Changes to a minibinder against a CheX-like protein

The target is a chemotaxis phosphatase CheX-like domain-containing protein from Acidobacteriota.

Target sequence: MRLDFVKIFVDSTALMFRELIGPTVEVPSIAMKPSPVASREVMAIIGLAGEAQGRVIFDMDLFTAVQLAGHLLGEPSPGMTPLVRSSIAELASMAIGRAISQINDCGTKINMTPPTVITGANLVSYDQCFETLVAPIATAYGEVRVNITIQDLD

Starting binder sequence: MDDELRRDREIEDLLRRLAEKNADNDELVVWVQVIHNADTDTFTLHEIVSDPDGEPISTYPADDLSLEEAIDALRSLLD

Modelled complex:
């Protein structure tokens, strides 16, 4: 597990939220959790490939997703529309793209997939890695959890 | 025996073994994930595919799988 990169992903995500919607309350800790990982209603998945490999999952409840999208769009949304999905994908891309640029500048070449947004009531993810690092980020619209697994090639 | 715990361990073991195989064979598939929607009781296979000349992509080679179908798909990829 590349714990140094996990911190960069979390810090970049927190900074993005501060810039877009005002100060976050806190990122109290990064916790290690075993697979499988339970998600709330909205899951945005970004794959990581290159000299390190893994994925990032943003998860949040439906209300938080709709509110975040409404803020970004400048108007309220009636629910989980295609535009809300695109907005959540854009938020995920901005947070992780900045982190990847920082990691690349430090000499590790990684790239990201376009985000995939999945919705459901009881989503569970299984990964090839036993453990994931989870950082809850409190926002004005609710909690967004950043779930990160990234490791070197062996 | 707790069937849910046994399911979780079997899927995780198959994923770990597949990751080792893909790394040993220098495969373009660099990450494999299974997503379970408990509401529909369906499983989706997610692969992250590296591209030496471009950006990586996510592919979903199988979806709407039952548990047995998901396990069979993972075992087939190990062969």
């Amino acid at each position: 597990m590349r714990l140094d990169f996990v911190k960069i992903f979390v810090d970049s995500t927190a900074l993005m939220f501060r810039e877009l919607i005002g100060p976050t309350v806190e990122v109290p800790s990064i916790a290690m959790k075993p697979s499988p990982v339970a998600s709330r209603e909205v899951m945005a998945i970004i794959g990581l490939a290159g000299e390190a490999q893994g994925r990032v999952i943003f998860d949040m409840d439906l209300f938080t997703a709709v509110q975040l999208a409404g803020h970004l769009l400048g108007e309220p949304s009636p629910g989980m529309t295609p535009l809300v999905r695109s907005s959540i994908a854009e938020l995920a891309s901005m947070a992780i793209g900045r982190a990847i640029s920082q990691i690349n500048d430090c000499g590790t070449k990684i790239n990201m997939t376009p985000p995939t947004v999945i919705t459901g009531a009881n989503l569970v993810s299984y990964d090839q890695c036993f453990e994931t690092l989870v950082a809850p980020i409190a926002t004005a619209y609710g909690e967004v959890r950043v779930n990160i697994t990234i490791q070197d090639l062996d | 025996m707790d069937d849910e715990l046994r399911r979780d361990r079997e899927i995780e073991d198959l994923l770990r073994r597949l990751a080792e195989k893909n790394a040993d064979n220098d495969e373009l598939v660099v990450w494999v994930q299974v997503i379970h929607n408990a509401d529909t009781d369906t499983f989706t296979l997610h692969e992250i595919v590296s591209d030496p000349d471009g950006e990586p992509i996510s592919t979903y080679p199988a979806d709407d799988l039952s548990l047995e179908e998901a396990i069979d798909a993972l075992r087939s990829l190990l062969d």

All structures and binding effects described here are computed, and none has been measured.

Round 1 makes I11M/N37D/D39Y/I48F in the starting design, our first template, and the variant is predicted to bind far more loosely. F48, on strand 2, reaches beyond target G47 to I45 and T113, but Y39 gives up the loop's hydrogen bonds to target A121 and N122. M11 and D37 keep their partners. The added packing may not repay the lost polar contacts, though no change is tested alone.

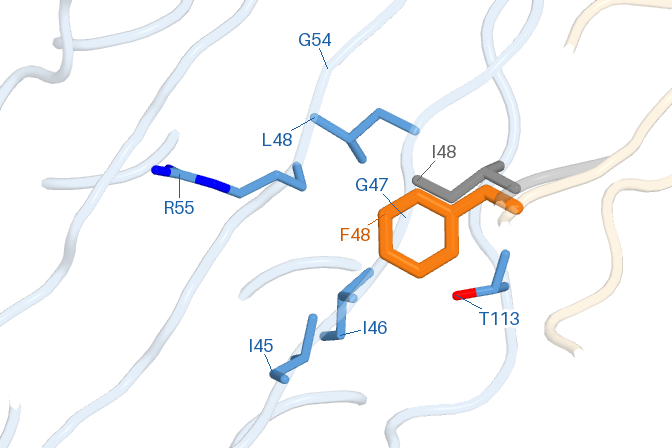
I48F beside target I45, G47 and T113, with the old side chain gray, the new one orange and target residues blue. Throughout, dashed lines are the polar contacts of just the one model drawn; the text counts only contacts that most of the models share.

Round 2 tries Q33M/F43W, which is expected to be about as good a binder as the template. Position 33, on strand 1, trades a hydrogen bond to target D127 for packing against I45, R55, I57, S125 and D127, while W43 newly reaches target Y126. Helix 1 lets go of target S35 and P36, so gains and losses may cancel. The template stays.

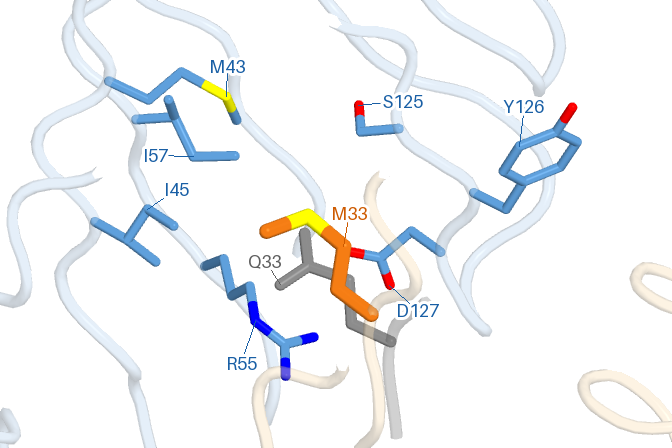
Q33M among target I45, R55, I57, S125 and D127.

In round 3, introducing L15D/A38M is predicted to impair binding severely. L15 lies against target Y126, D127 and Q128, whereas aspartate keeps only Q128, adding a hydrogen bond to its backbone. M38 retains the backbone pairing with target N122 and gains V124. I suspect the cost lies in putting a charge where leucine covers the target's strand.

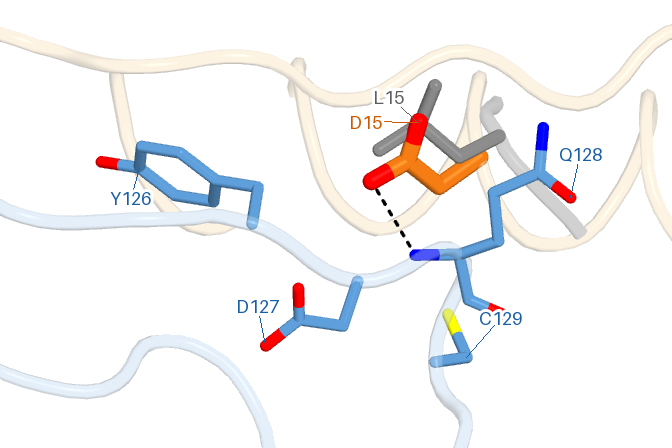
L15D next to target Y126, D127 and Q128.

Round 4 brings E12Q/N37D/I48A/Y60W, which, per the model, greatly impairs recognition of the target. Q12 gains hydrogen bonds to the target backbone at S35 and C129, and D37 stays on target L123. However, A48 no longer reaches target G47, and W60 loses the tyrosine's hydrogen bond and packing with target T116. The losses on strands 2 and 3 plausibly outweigh the helix's gains.

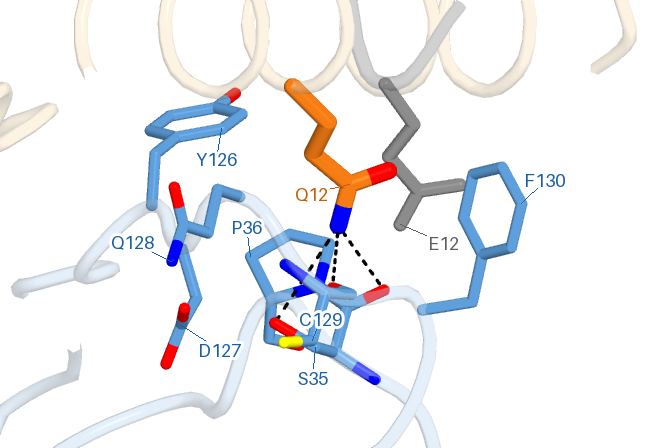
E12Q with target S35, C129 and F130.

Round 5 is I11T/L15F/D39E/E55D, and the prediction is looser binding than the template's. F15 extends to target F130 and D55 grazes target N111 and M112, but both T11 and the unchanged D8 come off target Y126. E39 also lacks the aspartate's hydrogen bonds. Either uncovering that tyrosine or loosening the loop could account for the drop.

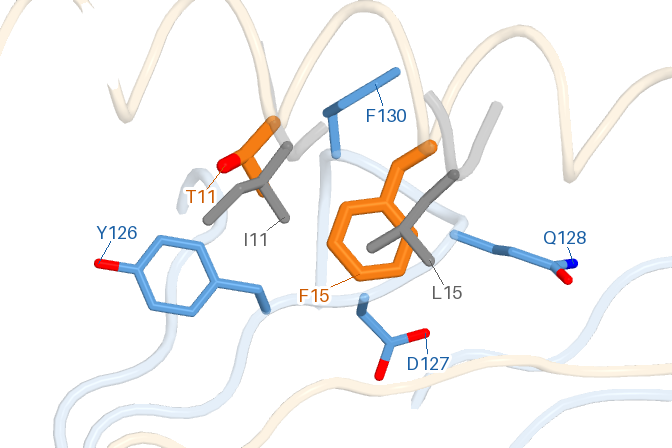
L15F and I11T near target Y126, Q128 and F130.

Versus the template, the V30I/D39E variant of round 6 is modelled as the weaker binder. I30 leaves target Q53 and only brushes Q128. E39 still rests on target A121 but no longer hydrogen-bonds to it or to N122. Glutamate keeps the charge, so its extra methylene may be a poor fit for this loop.

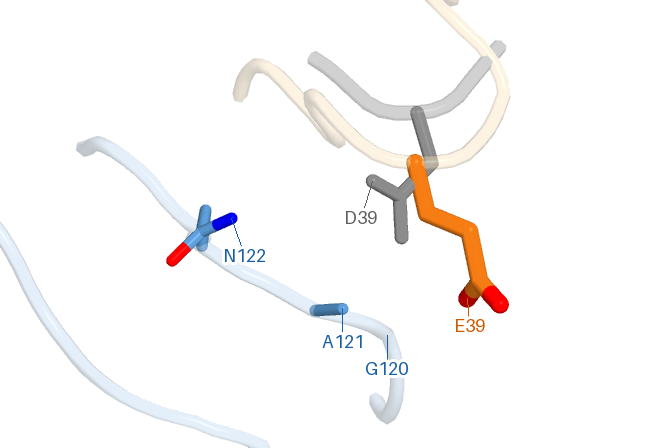
D39E beside target G120, A121 and N122.

In round 7, introducing E12M/A19K is predicted to improve binding. E12 contacts only target S35; methionine gives up the hydrogen bond there but spreads over S35, P36, Y126 and F130, a largely nonpolar patch that should suit a flexible hydrophobic chain. K19 stays against target Q128 and adds a hydrogen bond to Q151. Either change may be responsible, and both enter the template.

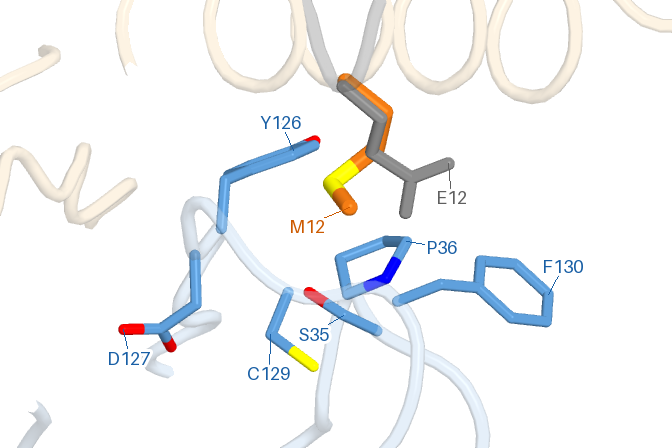
E12M among target S35, P36, Y126 and F130.

Round 8 tests D8S/L15F/D39E/I48F, and the model suggests much poorer recognition. S8 loses the hydrogen bond to target Y126 and most of its packing there and on P36, while binder M12 slips off target S35 and P36. E39 loses the backbone bond to target A121. F15 finds no new partner, and F48 adds target T113, apparently too little to compensate.

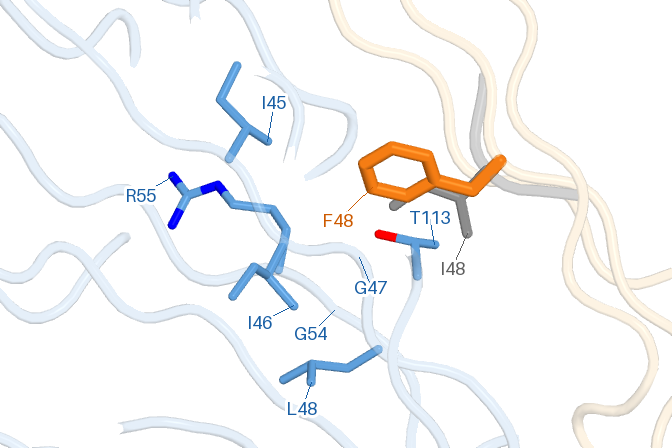
I48F with target G47 and T113.

Round 9, W31Q/V32N, gives a binder predicted to be on par with the template. W31 covers a broad patch including target Q53, R55, C129 and T149. Glutamine surrenders most of that packing but hydrogen-bonds to the target backbone at L48 and G54, perhaps an even trade. N32 preserves the main-chain bond to target Q128. Neither change is carried forward.

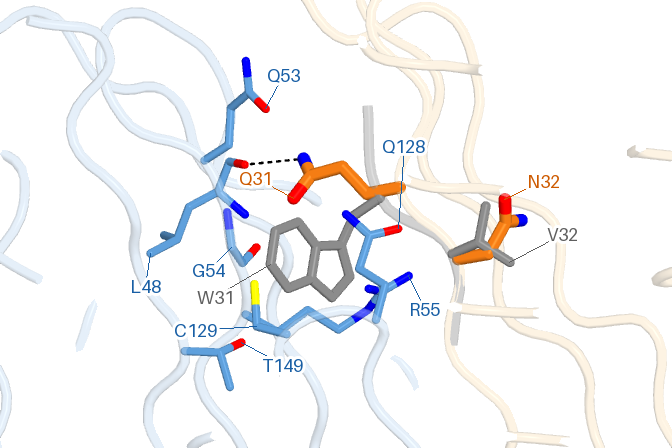
W31Q and V32N near target L48, Q53, G54, R55 and Q128.

Against the template, round 10's D8I/R16H/P56W/Y60N is expected to be the weaker binder. I8 still packs against target Y126 but cannot hydrogen-bond to it, while H16 gains a bond to the backbone of target Q128. W56 abandons the proline's patch at target A49 and N111 to T113, and N60 loses target T116. Releasing that flank is a plausible cause.

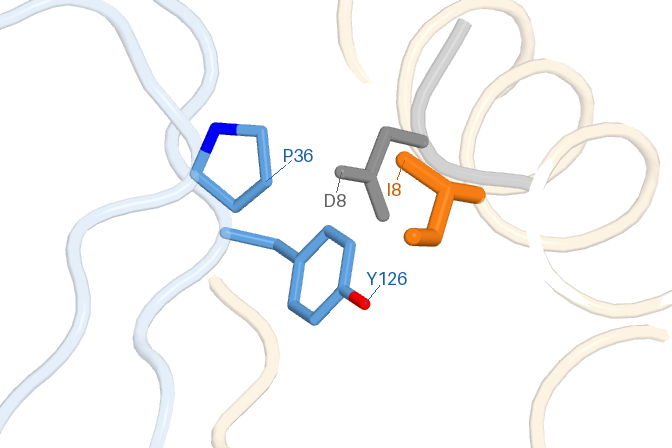
D8I beside target P36 and Y126.

In round 11, introducing R7Y/R16E/K19I/A38R is computed to weaken binding sharply. Y7 loses the hydrogen bond to target Y126, I19 loses the one to target Q151, and E16 only skims target F130. R38 picks up target V124, but the loop's backbone bonds to target A121 disappear. The losses are too dispersed to blame on one change.

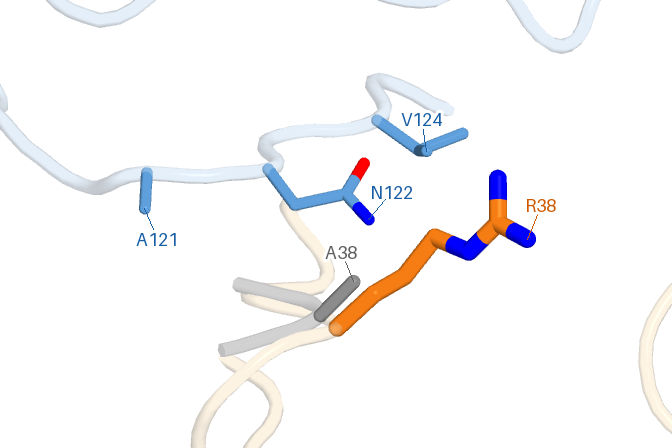
A38R with target A121, N122 and V124.

Round 12 makes I11W/Q33N, which in the model badly impairs recognition. W11 still meets target Y126, but its neighbours R7 and M12 lose that ring, as though the indole crowds them out. The shorter N33 touches target R55 and forfeits the hydrogen bond to D127.

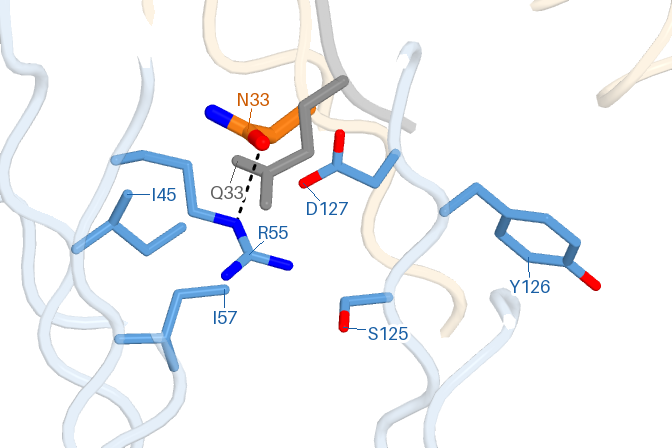
Q33N near target R55, S125 and D127.

Round 13 is R7H/D8N/L15A/N22H, with far looser binding predicted. The variant cannot be placed reliably on the target, so there are no new contacts to explain the result. In the template, R7, D8 and L15 all engage target Y126, and changing them together may unseat the helix.

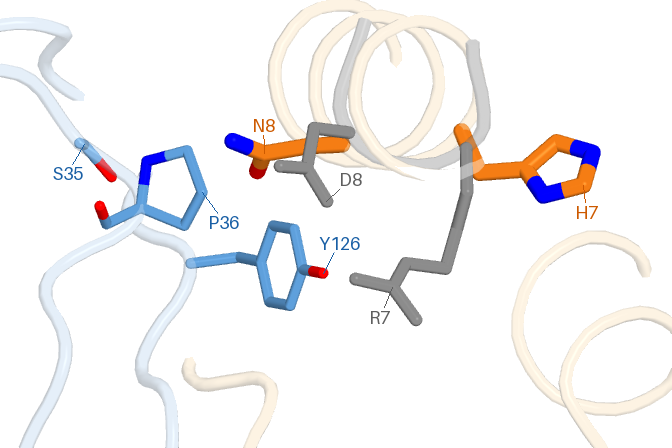
D8N and R7H near target S35, P36 and Y126, with the variant laid onto the template's pose.

Versus the template, round 14's V32N/Q33M/F43W/I57L is predicted to be the stronger binder. Where binder I57 only grazes target T113, leucine settles against A49, N111, M112 and T113, partly taking over from binder P56. N32 pairs backbone to backbone with target Q128, M33 exchanges target D127 for R55 and I57, and W43 reaches target Y126. The other three changes have appeared in neutral variants, which makes I57L a tempting explanation, but the background differs and it is not isolated. All four join the template.

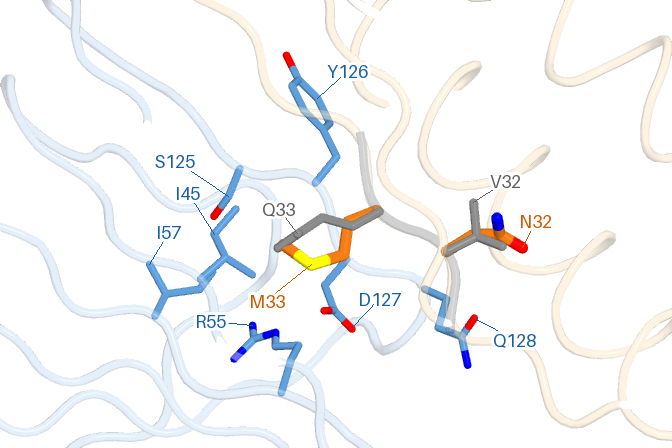
Q33M and V32N among target R55, I57, D127 and Q128.

In round 15, introducing I35V/D39G has little predicted effect on binding. V35 keeps target M43 and I118 while losing I45. G39 holds the backbone bond to target A121, suggesting that the main chain matters more here than the carboxylate. The template is unchanged.

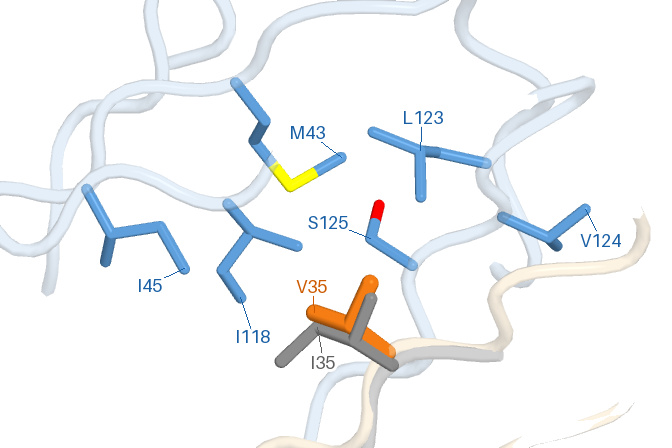
I35V with target M43, I45 and I118.

Round 16 tries T44I/H46R, which, per the model, impairs recognition. I44 newly meets target I118, and R46 adds a hydrogen bond to target T116, where histidine only packs. Binder I48 does lose target R55, but the contacts do not really explain the decline.

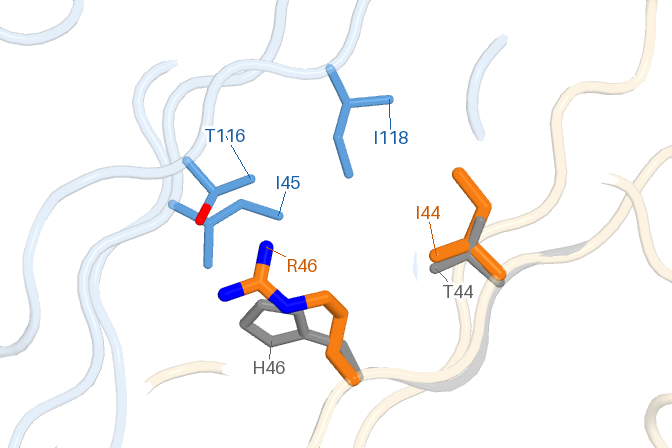
H46R and T44I beside target I45, T116 and I118.

Round 17, N37D/A38K, is predicted to bind about as tightly as the template. D37 drops the hydrogen bond to target A121 but adds packing on G120. K38 shifts its backbone pairing from target A121 to N122 and reaches V124. The loop seems to find an equivalent arrangement, and the template stays.

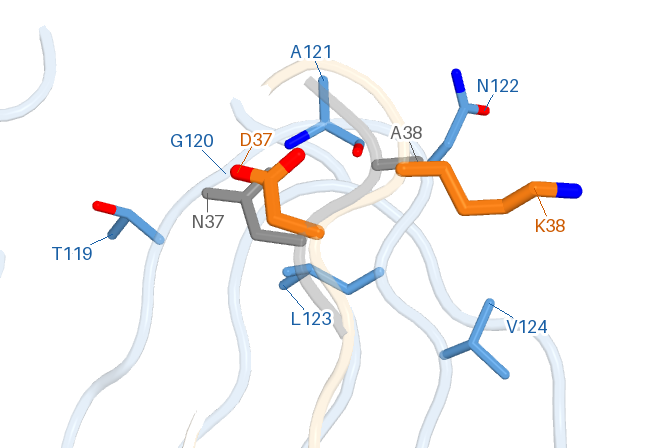
N37D and A38K along target G120 to V124.

Compared with the template, round 18's R7H/W43Y/I48A/L57I is expected to be a much weaker binder. H7 and Y43 make no lasting contact with target Y126, A48 loses target G47 and R55, and restoring isoleucine at 57 vacates the patch around target A49 and M112. Losing packing at several sites together is the likely reason.

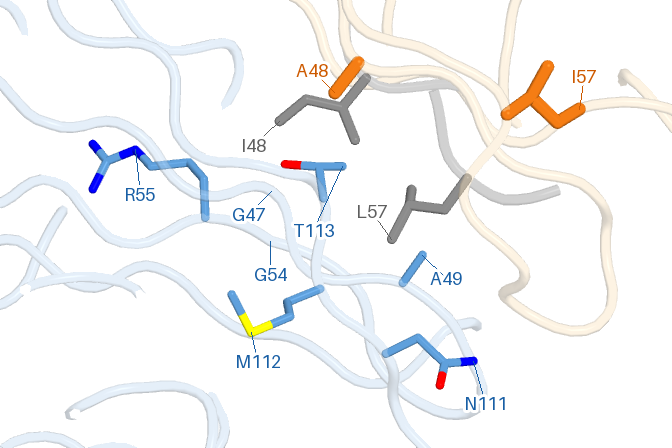
L57I and I48A near target G47, A49, R55 and N111 to T113.

In round 19, introducing R7I/I11T/M12Q/W31Q is predicted to impair binding. Q12 hydrogen-bonds to target S35 and D127 but leaves P36, Y126 and F130, and Q31 again swaps broad packing for bonds to the target backbone. T11 stays on target Y126, while I7 loses only a marginal contact. Since W31Q is tolerated alongside V32N in round 9, I suspect the more polar helix face.

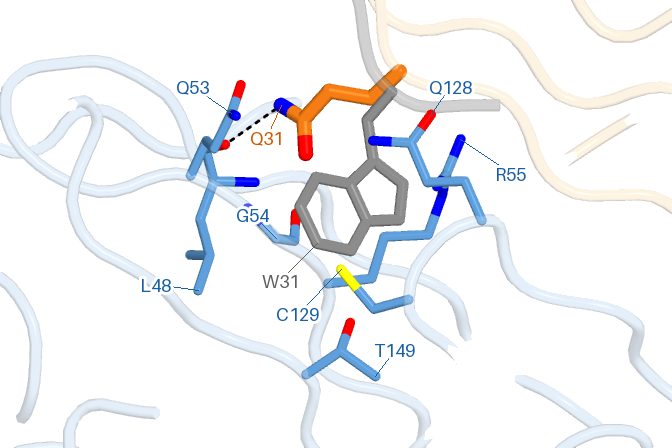
W31Q among target L48, Q53, G54 and R55.

The best design overall is the template from round 14, carrying E12M/A19K/V32N/Q33M/F43W/I57L. It is predicted to bind better than the starting design, and its interface is modelled with confidence.

Final binder sequence: MDDELRRDREIMDLLRRLKEKNADNDELVVWNMVIHNADTDTWTLHEIVSDPDGEPLSTYPADDLSLEEAIDALRSLLD

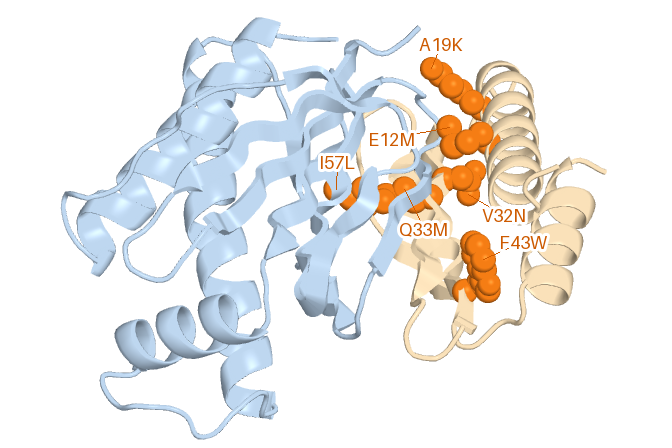
The whole final complex, with the target pale blue, the binder pale orange and side chains that differ from the start as orange spheres.

The predictions favor a binder that pairs its backbone with the target's from A121 to Q128, using binder positions 32, 34, 36, 38 and 39. Around target Y126 they favor hydrophobic side chains, here I11, M12, L15, V34 and W43, with a hydrogen bond from D8 and with K19 nearby on target Q128. Across the target's sheet, binder W31, M33, I35, I48 and L57 supply mostly nonpolar packing. Glutamine at 31, valine at 35, glycine at 39 and the D37/K38 pair appear tolerable in the combinations that leave predicted binding level.

What to avoid is inferred from grouped changes. The predictions disfavor stripping contacts from target Y126 or crowding it, replacing binder L15 with a charged, small or aromatic residue, shrinking or enlarging binder I48, putting anything larger than aspartate at binder position 39, and exchanging binder Y60 for tryptophan or asparagine.